Heavy-chain mutations in an antibody against a Turicibacter DUF2922 protein

The surface this antibody covers on the DUF2922 domain-containing protein from Turicibacter is made of a helix, the strands beside it and nearby loops. It offers acidic and polar side chains, a hydrophobic patch, and strand backbone available for hydrogen bonding. Every structure and binding outcome described here is computed, not measured.

Target sequence: MEETYTLTCKFKDTENKTRSIEINNPTEDLSDDKILDFMNYVIDSEVLVLNELQPDLKYASIAGACLTTKRVEEITLV

Starting antibody Fv: VH: QVQLVQSGAEVKKPGASVKVSCKASGYGSKYYDMHWVRQAPGQGLEWMGYINMKYGIAKYNEKFKGKATMTSDTSASTAYMELSSLRSDDTAVYYCARPGFGFDDGLAYWGQGTTVTVSS VL: DIVMTQSPSTLSASVGDRVTITCKASQSISNDLAWYQQKPGKAPKLLISDASSLASGVPSRFSGSGSGTEFTLTISSLQPDDFATYFCQQDYSGLWTFGQGTKLEIK

Predicted structure:
């Protein structure tokens, strides 16, 4: 049985379009406060480029976060 | 811990303008859009639009374009809504509100409301 | 505009009653519906988001259901604190709209 985790951080950009950042298998010690701090940093720092051809397009606001768990269990066929 | 505090009640004459403020307290207030909702006496709720607190980019309900102007002061964590050319039917309670932390949350935090009365 | 129609407009009930309030959208809004409670002179309070997700601190006697065009808010055992006006609101489109409200009164 294989289990994987994906953290999805959802934002609105400066054109009010939804943008997501996905982090595969985040640390096990992930708290709501740490997720919020990361998302605030993405907005404050402006270091991430959404589109090189639109340099004024930026992450503008938080639209939420979720943790998705994927569980894979192979069925043994005889 | 999130608190939205609005400016006090206003009494205005027709043709005047008014500017309502909404100060957000608590860490992270600039990272959420600020919405404005009005409620005329004895009436339901009407969504007016929102403003992005960091960049000051606003989206308006078409009904309020030309009537309302939304601005923000990011350093003060304060949103503003100015109503121009006031008429008696602009008399209402005006609320600021913002979304909650989760995906597609509704408006989880509300200001106390600002009563604007337009009378001759 | 997506029109949100609530029924009934006024509902009289007694403490302990099970009450149901209905909200109908003029087009499908998936599950993008919120419910709010408002008492006289107070700001609205978020009860439910995404049709069925209970907001933090809201008692479990409140529940929401529905998808598409028809949604319900149910209070399983009415308490004195529950007499208020209730609003549904869609956030499916870029133009948010509220229902006209349902006033829940003591019988």
């Amino acid at each position: 049985m294989e289990e994987t985790y994906t953290l999805t951080c959802k934002f609105k950009d400066t054109e009010n379009k939804t943008r997501s950042i996905e982090i595969n298998n985040p640390t096990e010690d992930l708290s709501d406060d740490k997720i919020l701090d990361f998302m605030n940093y993405v907005i404050d720092s402006e270091v991430l480029v959404l589109n090189e051809l639109q340099p004024d397009l930026k992450y503008a606001s938080i639209a939420g976060a979720c943790l998705t768990t994927k569980r894979v269990e192979e069925i043994t066929l005889v | 811990q999130v608190q939205l505090v609005q400016s006090g009640a206003e009494v205005k004459k027709p043709g005047a303008s008014v500017k309502v403020s909404c100060k957000a307290s608590g860490y992270g207030s600039k990272y959420y859009d600020m919405h404005w909702v009005r409620q005329a006496p004895g009436q339901g709720l009407e969504w007016m639009g929102y403003i992005n607190m960091k960049y000051g980019i606003a989206k308006y309900n078409e009904k309020f374009k030309g009537k309302a102007t939304m601005t923000s002061d990011t350093s003060a964590s304060t949103a503003y809504m100015e109503l121009s050319s006031l008429r008696s039917d602009d008399t209402a309670v005006y609320y600021c509100a913002r979304p909650g932390f989760g995906f597609d949350d509704g408006l989880a935090y509300w200001g106390q409301g600002t009563t604007v009365t337009v009378s001759s | 505009d997506i029109v949100m129609t609530q029924s009934p407009s006024t509902l009289s009930a007694s403490v302990g009653d099970r009450v149901t309030i209905t909200c109908k959208a003029s087009q499908s809004i998936s599950n993008d519906l919120a419910w709010y409670q408002q008492k006289p002179g107070k700001a609205p309070k978020l009860l439910i988001s995404d049709a069925s997700s209970l907001a933090s601190g809201v008692p479990s006697r409140f529940s929401g259901s529905g998808s598409g065009t028809e949604f319900t808010l149910t209070i399983s055992s009415l308490q004195p604190d529950d007499f208020a006006t209730y609003f549904c609101q869609q956030d499916y489109s870029g133009l948010w709209t509220f229902g006209q409200g349902t006033k829940l009164e003591i019988k």

The prefixes H: and L: denote the antibody's heavy and light chains, and residues without a prefix belong to the target. Numbering runs sequentially along each chain and follows no antibody scheme. The starting contacts come from the heavy chain's three binding loops, CDR-H1, CDR-H2 and CDR-H3. Each step mutates the running best and is compared with it.

Step 1 pairs H:Y31->V with H:Y32->T in CDR-H1. H:Y31 lies against N40, I43, D44 and I62, hydrogen-bonds to D44, and forms a backbone-to-backbone hydrogen bond with I62. H:Y32 also touches I62. When the pair is introduced, predicted binding is weakened. The variant has no reliable modelled pose, so its contacts cannot be read, and neither mutation can be singled out.

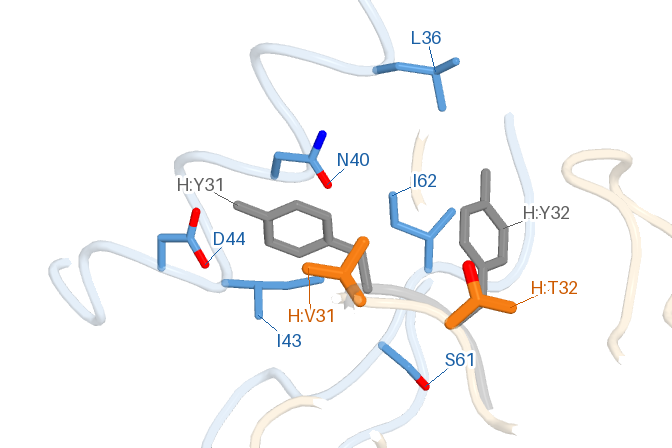
H:Y31->V and H:Y32->T near N40, I43, D44 and I62, with old side chains in gray, new ones in orange and target residues in blue. Dashes in these pictures mark polar contacts in a single prediction; a bond that most other predictions lack is treated as absent in the text.

Step 2 makes H:Y31->I alone, replacing the same tyrosine between the helix and I62. The mutation is predicted to be unfavorable for binding, and again the antibody cannot be placed with confidence. Isoleucine, like valine, branches close to the backbone, which may be awkward where the two main chains meet.

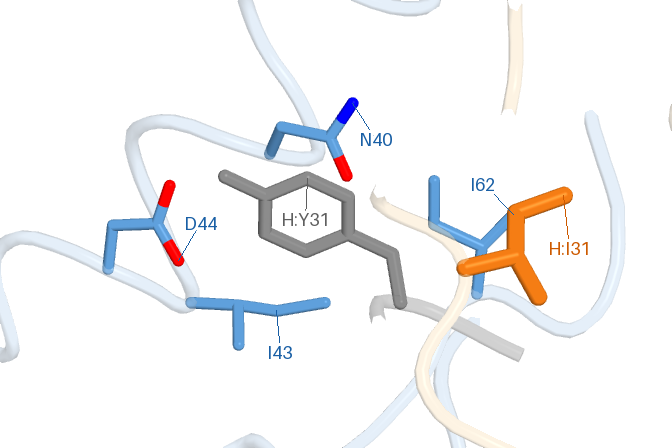
H:Y31->I beside N40, I43, D44 and I62.

Step 3 makes H:P99->I in CDR-H3, where the proline has no consistent contact with the target. Predicted affinity goes up, and this variant becomes the running best. The isoleucine rests against A63, while H:Y27 gains a hydrogen bond to N40 and H:F103 loses contact with G64. The added hydrophobic contact probably helps, though removing proline's backbone constraint may also matter.

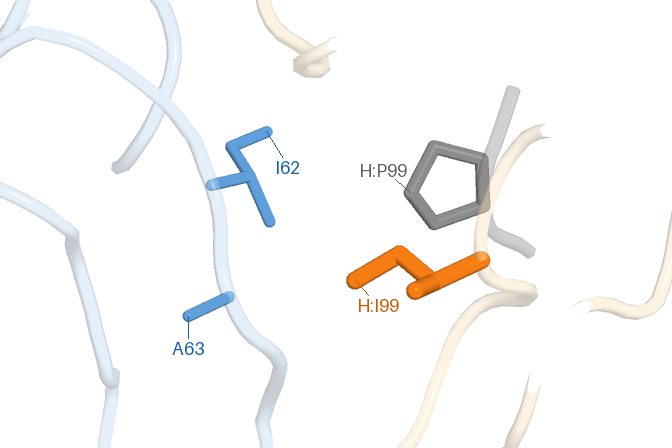
H:P99->I beside I62 and A63.

Step 4 makes H:Y31->A, removing the ring that reaches N40, I43 and D44. The change does not appreciably alter predicted affinity and is set aside. Alanine still touches I62 and keeps the backbone bond, although H:Y27 loses its bond to N40. The ring therefore seems dispensable. This fits the idea that branching troubles valine and isoleucine, with the caution that those variants lack H:I99.

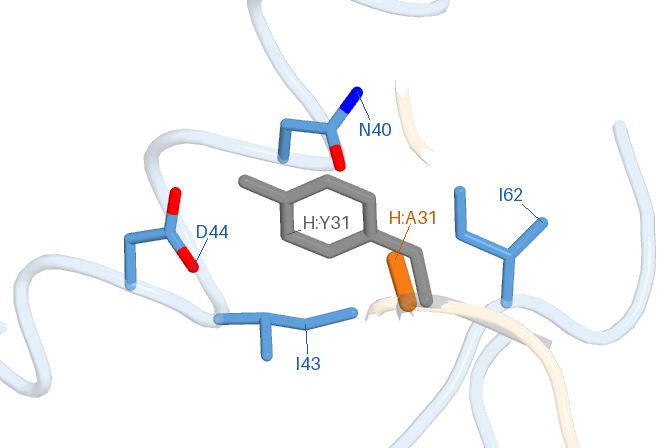
H:Y31->A with N40, I43, D44 and I62.

Step 5 makes H:K54->R in CDR-H2. The lysine forms a salt bridge with E46 and hydrogen-bonds to the backbone of I43. Grafting arginine onto the running best leaves its modelled grip about the same, so lysine stays. Arginine touches I43 and pairs with both D44 and E46, while the bond from H:Y27 to N40 is lost. Either positive side chain appears to suit this acidic spot.

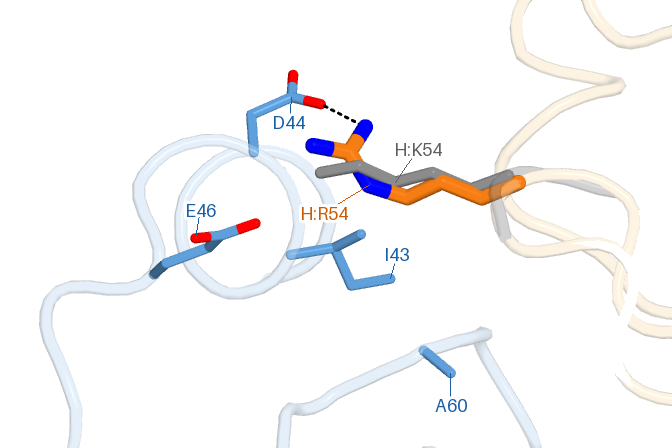
H:K54->R near I43, D44, E46 and A60.

Step 6 combines H:Y31->N with H:G102->V. The tyrosine spans the helix and I62, while the glycine only grazes A63, G64 and A65. Under these mutations, predicted affinity moves upward, and both are carried forward. Asparagine hydrogen-bonds to N40 and D44, touches I43 and preserves the backbone bond with I62. Valine just brushes A65, and H:Y27 trades its bond to N40 for simple packing. An amide can both donate and accept hydrogen bonds, which plausibly suits this polar part of the helix, but either mutation could supply the gain.

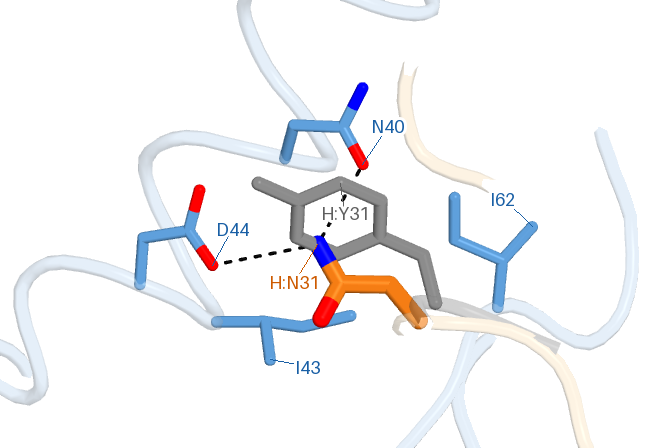
H:Y31->N among N40, I43, D44 and I62.

Step 7 combines H:Y55->M with H:F101->L. The tyrosine contacts T14, K58 and A60 and hydrogen-bonds to E46, and the phenylalanine sits against D32, I35, L36 and A65. When both enter the running best, predicted binding is weakened. Methionine keeps only T14, and neighboring H:N52 and H:I57 lose their contacts with A60 and T14, respectively. Leucine retains I35 and L36 and makes a backbone bond with A65. Despite new contacts from H:Y32 and H:Y50, the thinner CDR-H2 interface may explain the loss.

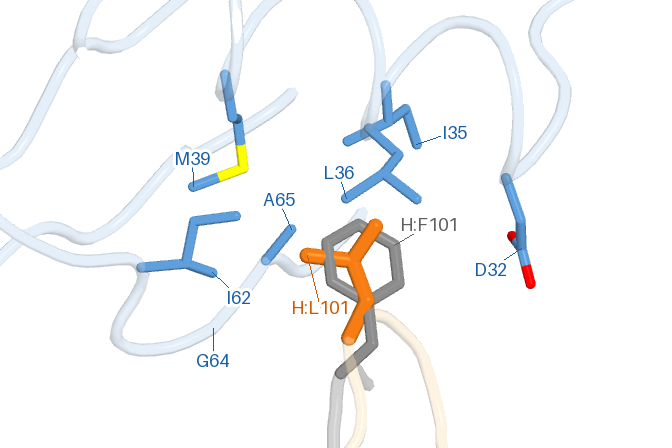
H:F101->L near D32, I35, L36 and A65.

Step 8 makes H:N31->D, replacing the amide that bonds to N40 and D44 with an acid of similar shape. This is computed to be unfavorable for binding. Aspartate fits against N40, I43 and I62 and keeps the backbone bond, but it puts a negative charge next to D44. Repulsion is the likely cost.

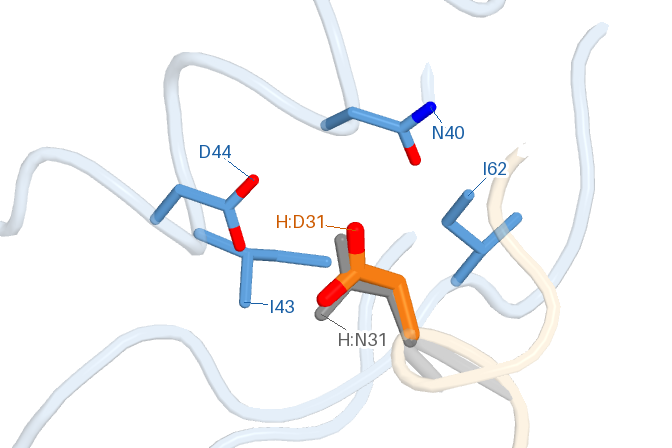
H:N31->D beside N40, I43, D44 and I62.

Step 9 pairs H:N52->E with H:F101->L. The asparagine touches A60 and bonds to its backbone, while the phenylalanine lies between the helix and A65. Predicted affinity stays about the same, and neither mutation is kept. Glutamate hydrogen-bonds to N16 and still touches A60, whereas leucine only skims L36. Since leucine is tolerated here, suspicion in step 7 shifts toward H:Y55->M, although glutamate could be masking a cost.

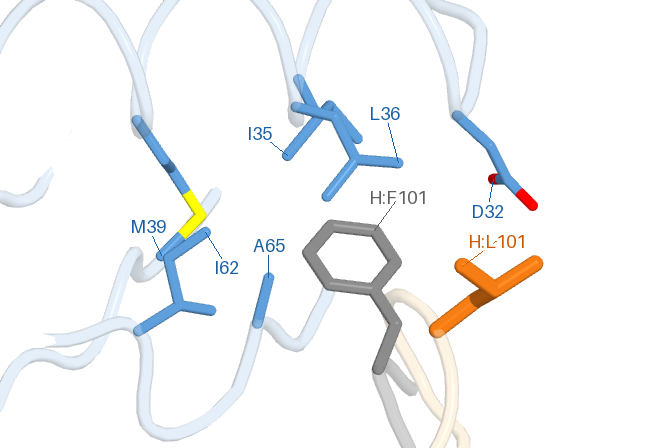
H:F101->L with I35, L36, M39, I62 and A65.

Step 10 makes H:Y32->F, removing the hydroxyl from a ring that touches I62. The change increases predicted affinity and joins the running best. Phenylalanine contacts both L36 and I62, H:F101 gains G64, and H:Y27 loses its packing against N40 but gains target D33. A wholly nonpolar ring probably settles more easily between leucine and isoleucine, where a hydroxyl would be costly to bury.

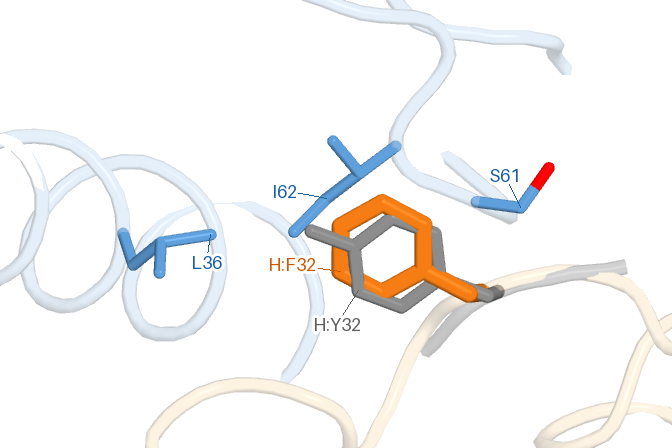
H:Y32->F near L36, S61 and I62.

Step 11 makes H:D33->Y, replacing an aspartate that hydrogen-bonds to S61. Grafting it onto the running best greatly loosens the modelled grip. Tyrosine lies against K12 and S61 and bonds to N16, but the bond to S61 is gone, as is the one from H:Y50 to N16. The bulky ring seems to disrupt a polar arrangement that suits a short acid.

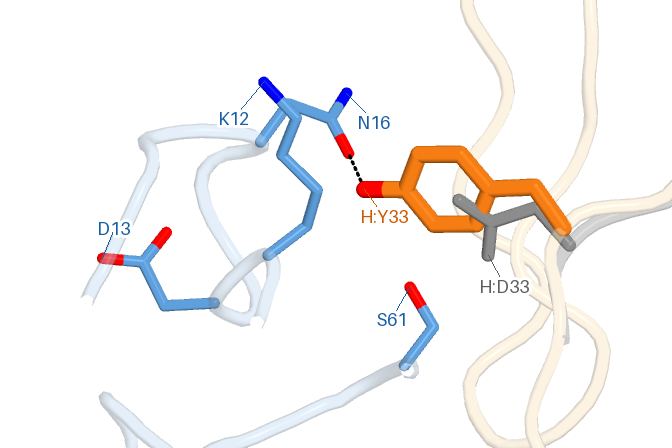
H:D33->Y among K12, D13, N16 and S61.

Step 12 makes H:K59->Q at a lysine that scarcely reaches N16. Under this mutation, predicted affinity hardly moves, and the lysine is retained. Glutamine settles against N16 while H:Y50 loses its packing there, so one contact may simply substitute for another.

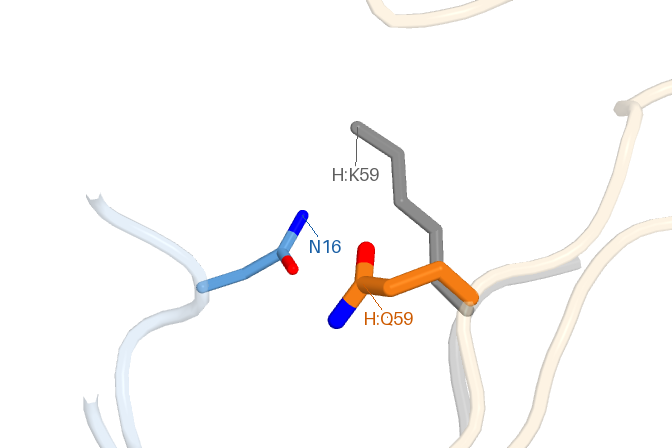
H:K59->Q beside N16.

Step 13 combines H:Y27->R with H:Y55->T. H:Y27 rests on target D33 and D37 and hydrogen-bonds to the latter, while H:Y55 covers T14, K58 and A60 and bonds to E46. With both introduced, predicted binding is sharply weakened. Arginine forms salt bridges with D33 and D37 and touches L36, but threonine hardly reaches A60. Nearby, H:K54 loses its bridge to E46, and H:N52 and H:I57 lose packing. As in step 7, the H:Y55 ring may support its neighbors, though arginine could share the blame.

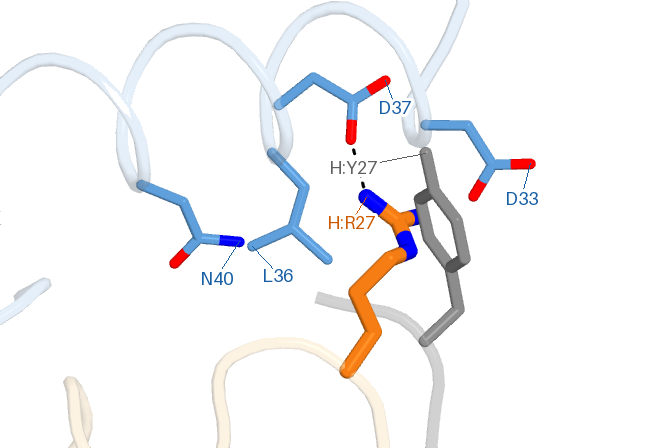
H:Y27->R near target D33, L36, D37 and N40.

Step 14 makes H:D105->N in CDR-H3, where the aspartate has only glancing contact with K10 and A63. The mutation is predicted to be neutral for binding and is not kept. Asparagine makes no lasting contact, suggesting that this charge contributes little to the interface.

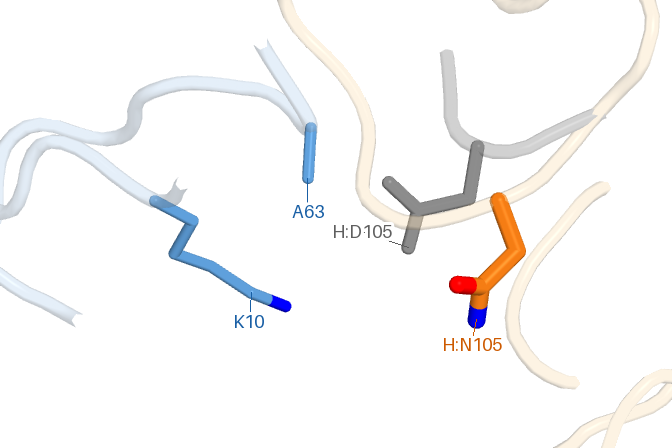
H:D105->N with K10 and A63.

Step 15 pairs H:N31->Q with H:K54->V. The asparagine bonds to N40 and D44, the lysine pairs with E46, and both touch I43. Predicted affinity goes down steeply. Glutamine keeps the bonds to D44 and the I62 backbone but not the one to N40. Valine only grazes I43 and A60, and H:K30 loses its bridge to D44. Lost charge pairing is a plausible cause, although the longer amide may also fit less well.

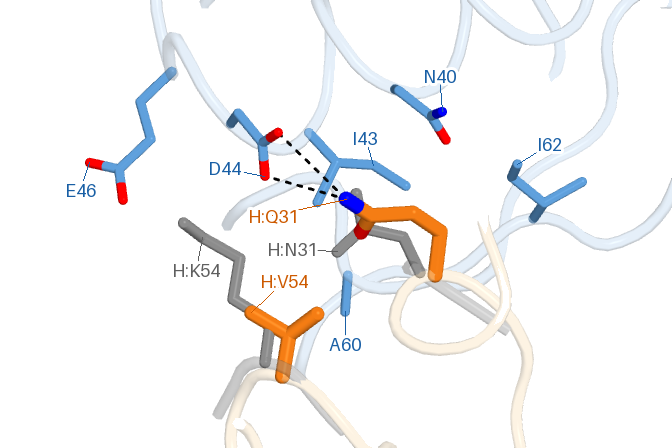
H:N31->Q and H:K54->V near N40, I43, D44 and E46.

Step 16 combines H:N31->Y with H:N52->A, replacing the amides that bond to the helix and to the A60 backbone. Together they greatly decrease predicted affinity. Tyrosine resumes its original contacts, but alanine makes only faint contact with A60 and S61. H:K54 switches from E46 to D44, and H:K30 loses its bridge there. The missing backbone bond and reshuffled charges may both contribute, and the two mutations cannot be separated.

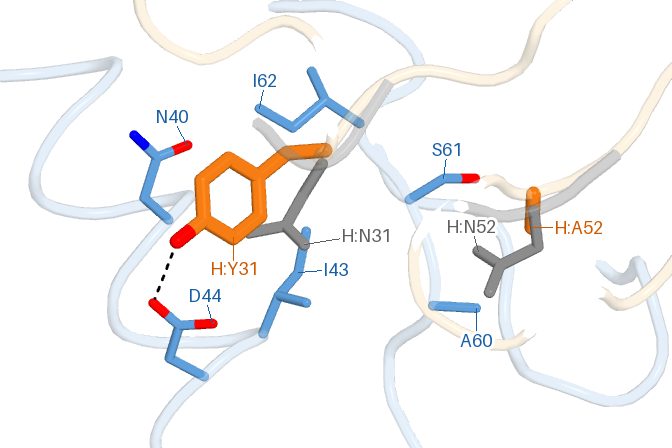
H:N31->Y and H:N52->A near N40, D44, A60, S61 and I62.

Step 17 makes H:N31->S, shortening the side chain that reaches N40, I43 and D44. Grafting it onto the running best loosens the predicted grip. Serine bonds to N40 and keeps the backbone bond with I62, but it misses I43 and D44, and the H:K30 bridge to D44 disappears. It is probably too short to engage the helix as asparagine does.

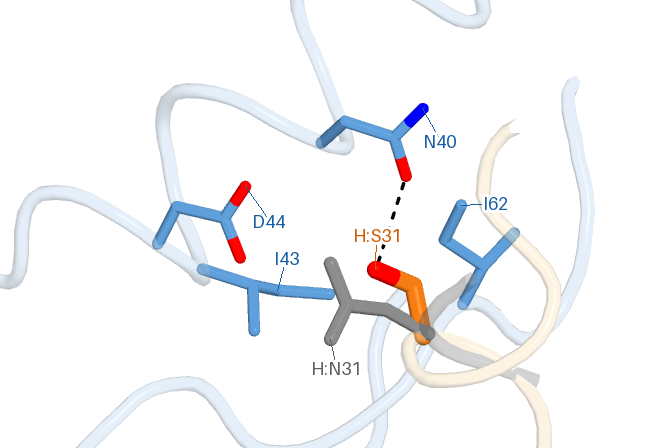
H:N31->S beside N40, I43, D44 and I62.

The best design overall is the one from step 10, carrying H:Y31->N, H:Y32->F, H:P99->I and H:G102->V. It is predicted to bind far better than the start, and its interface is modelled with confidence.

Final sequence: VH: QVQLVQSGAEVKKPGASVKVSCKASGYGSKNFDMHWVRQAPGQGLEWMGYINMKYGIAKYNEKFKGKATMTSDTSASTAYMELSSLRSDDTAVYYCARIGFVFDDGLAYWGQGTTVTVSS VL: DIVMTQSPSTLSASVGDRVTITCKASQSISNDLAWYQQKPGKAPKLLISDASSLASGVPSRFSGSGSGTEFTLTISSLQPDDFATYFCQQDYSGLWTFGQGTKLEIK

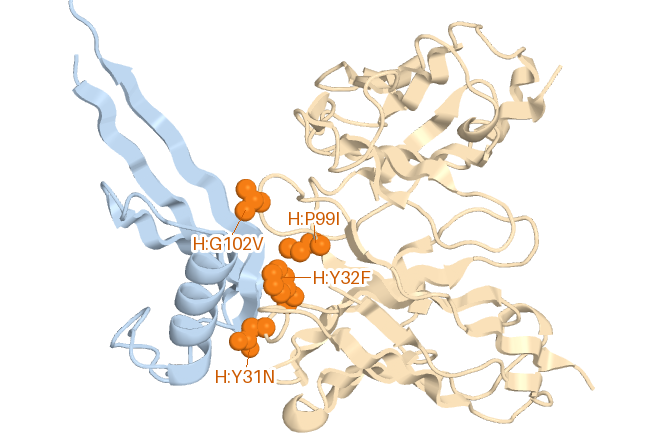
The final complex, with the target in pale blue, the antibody in pale orange and side chains that differ from the start as orange spheres.

Against this target, the predictions favor a binder that pairs with the strand backbone, through H:N31 at I62 and H:F101 at A65, and sets nonpolar side chains alongside. H:F32 spans L36 and I62, H:I99 covers A63, and H:F101 lies against I35, L36 and M39, though leucine is tolerated there in one pairing. At H:31 they favor a short neutral amide that reaches both N40 and D44. The separate value of H:V102 remains unknown.

Around this center, the favored designs keep a small acid at H:33 for S61, a positive side chain at H:54 for E46, and tyrosine at H:55 over the target's loops. The need for the last two rests on paired mutations and is less certain. The predictions argue against a negative charge, serine or isoleucine at H:31 and against a bulky ring at H:33, while the modest changes tried at H:59 and H:105 make little difference.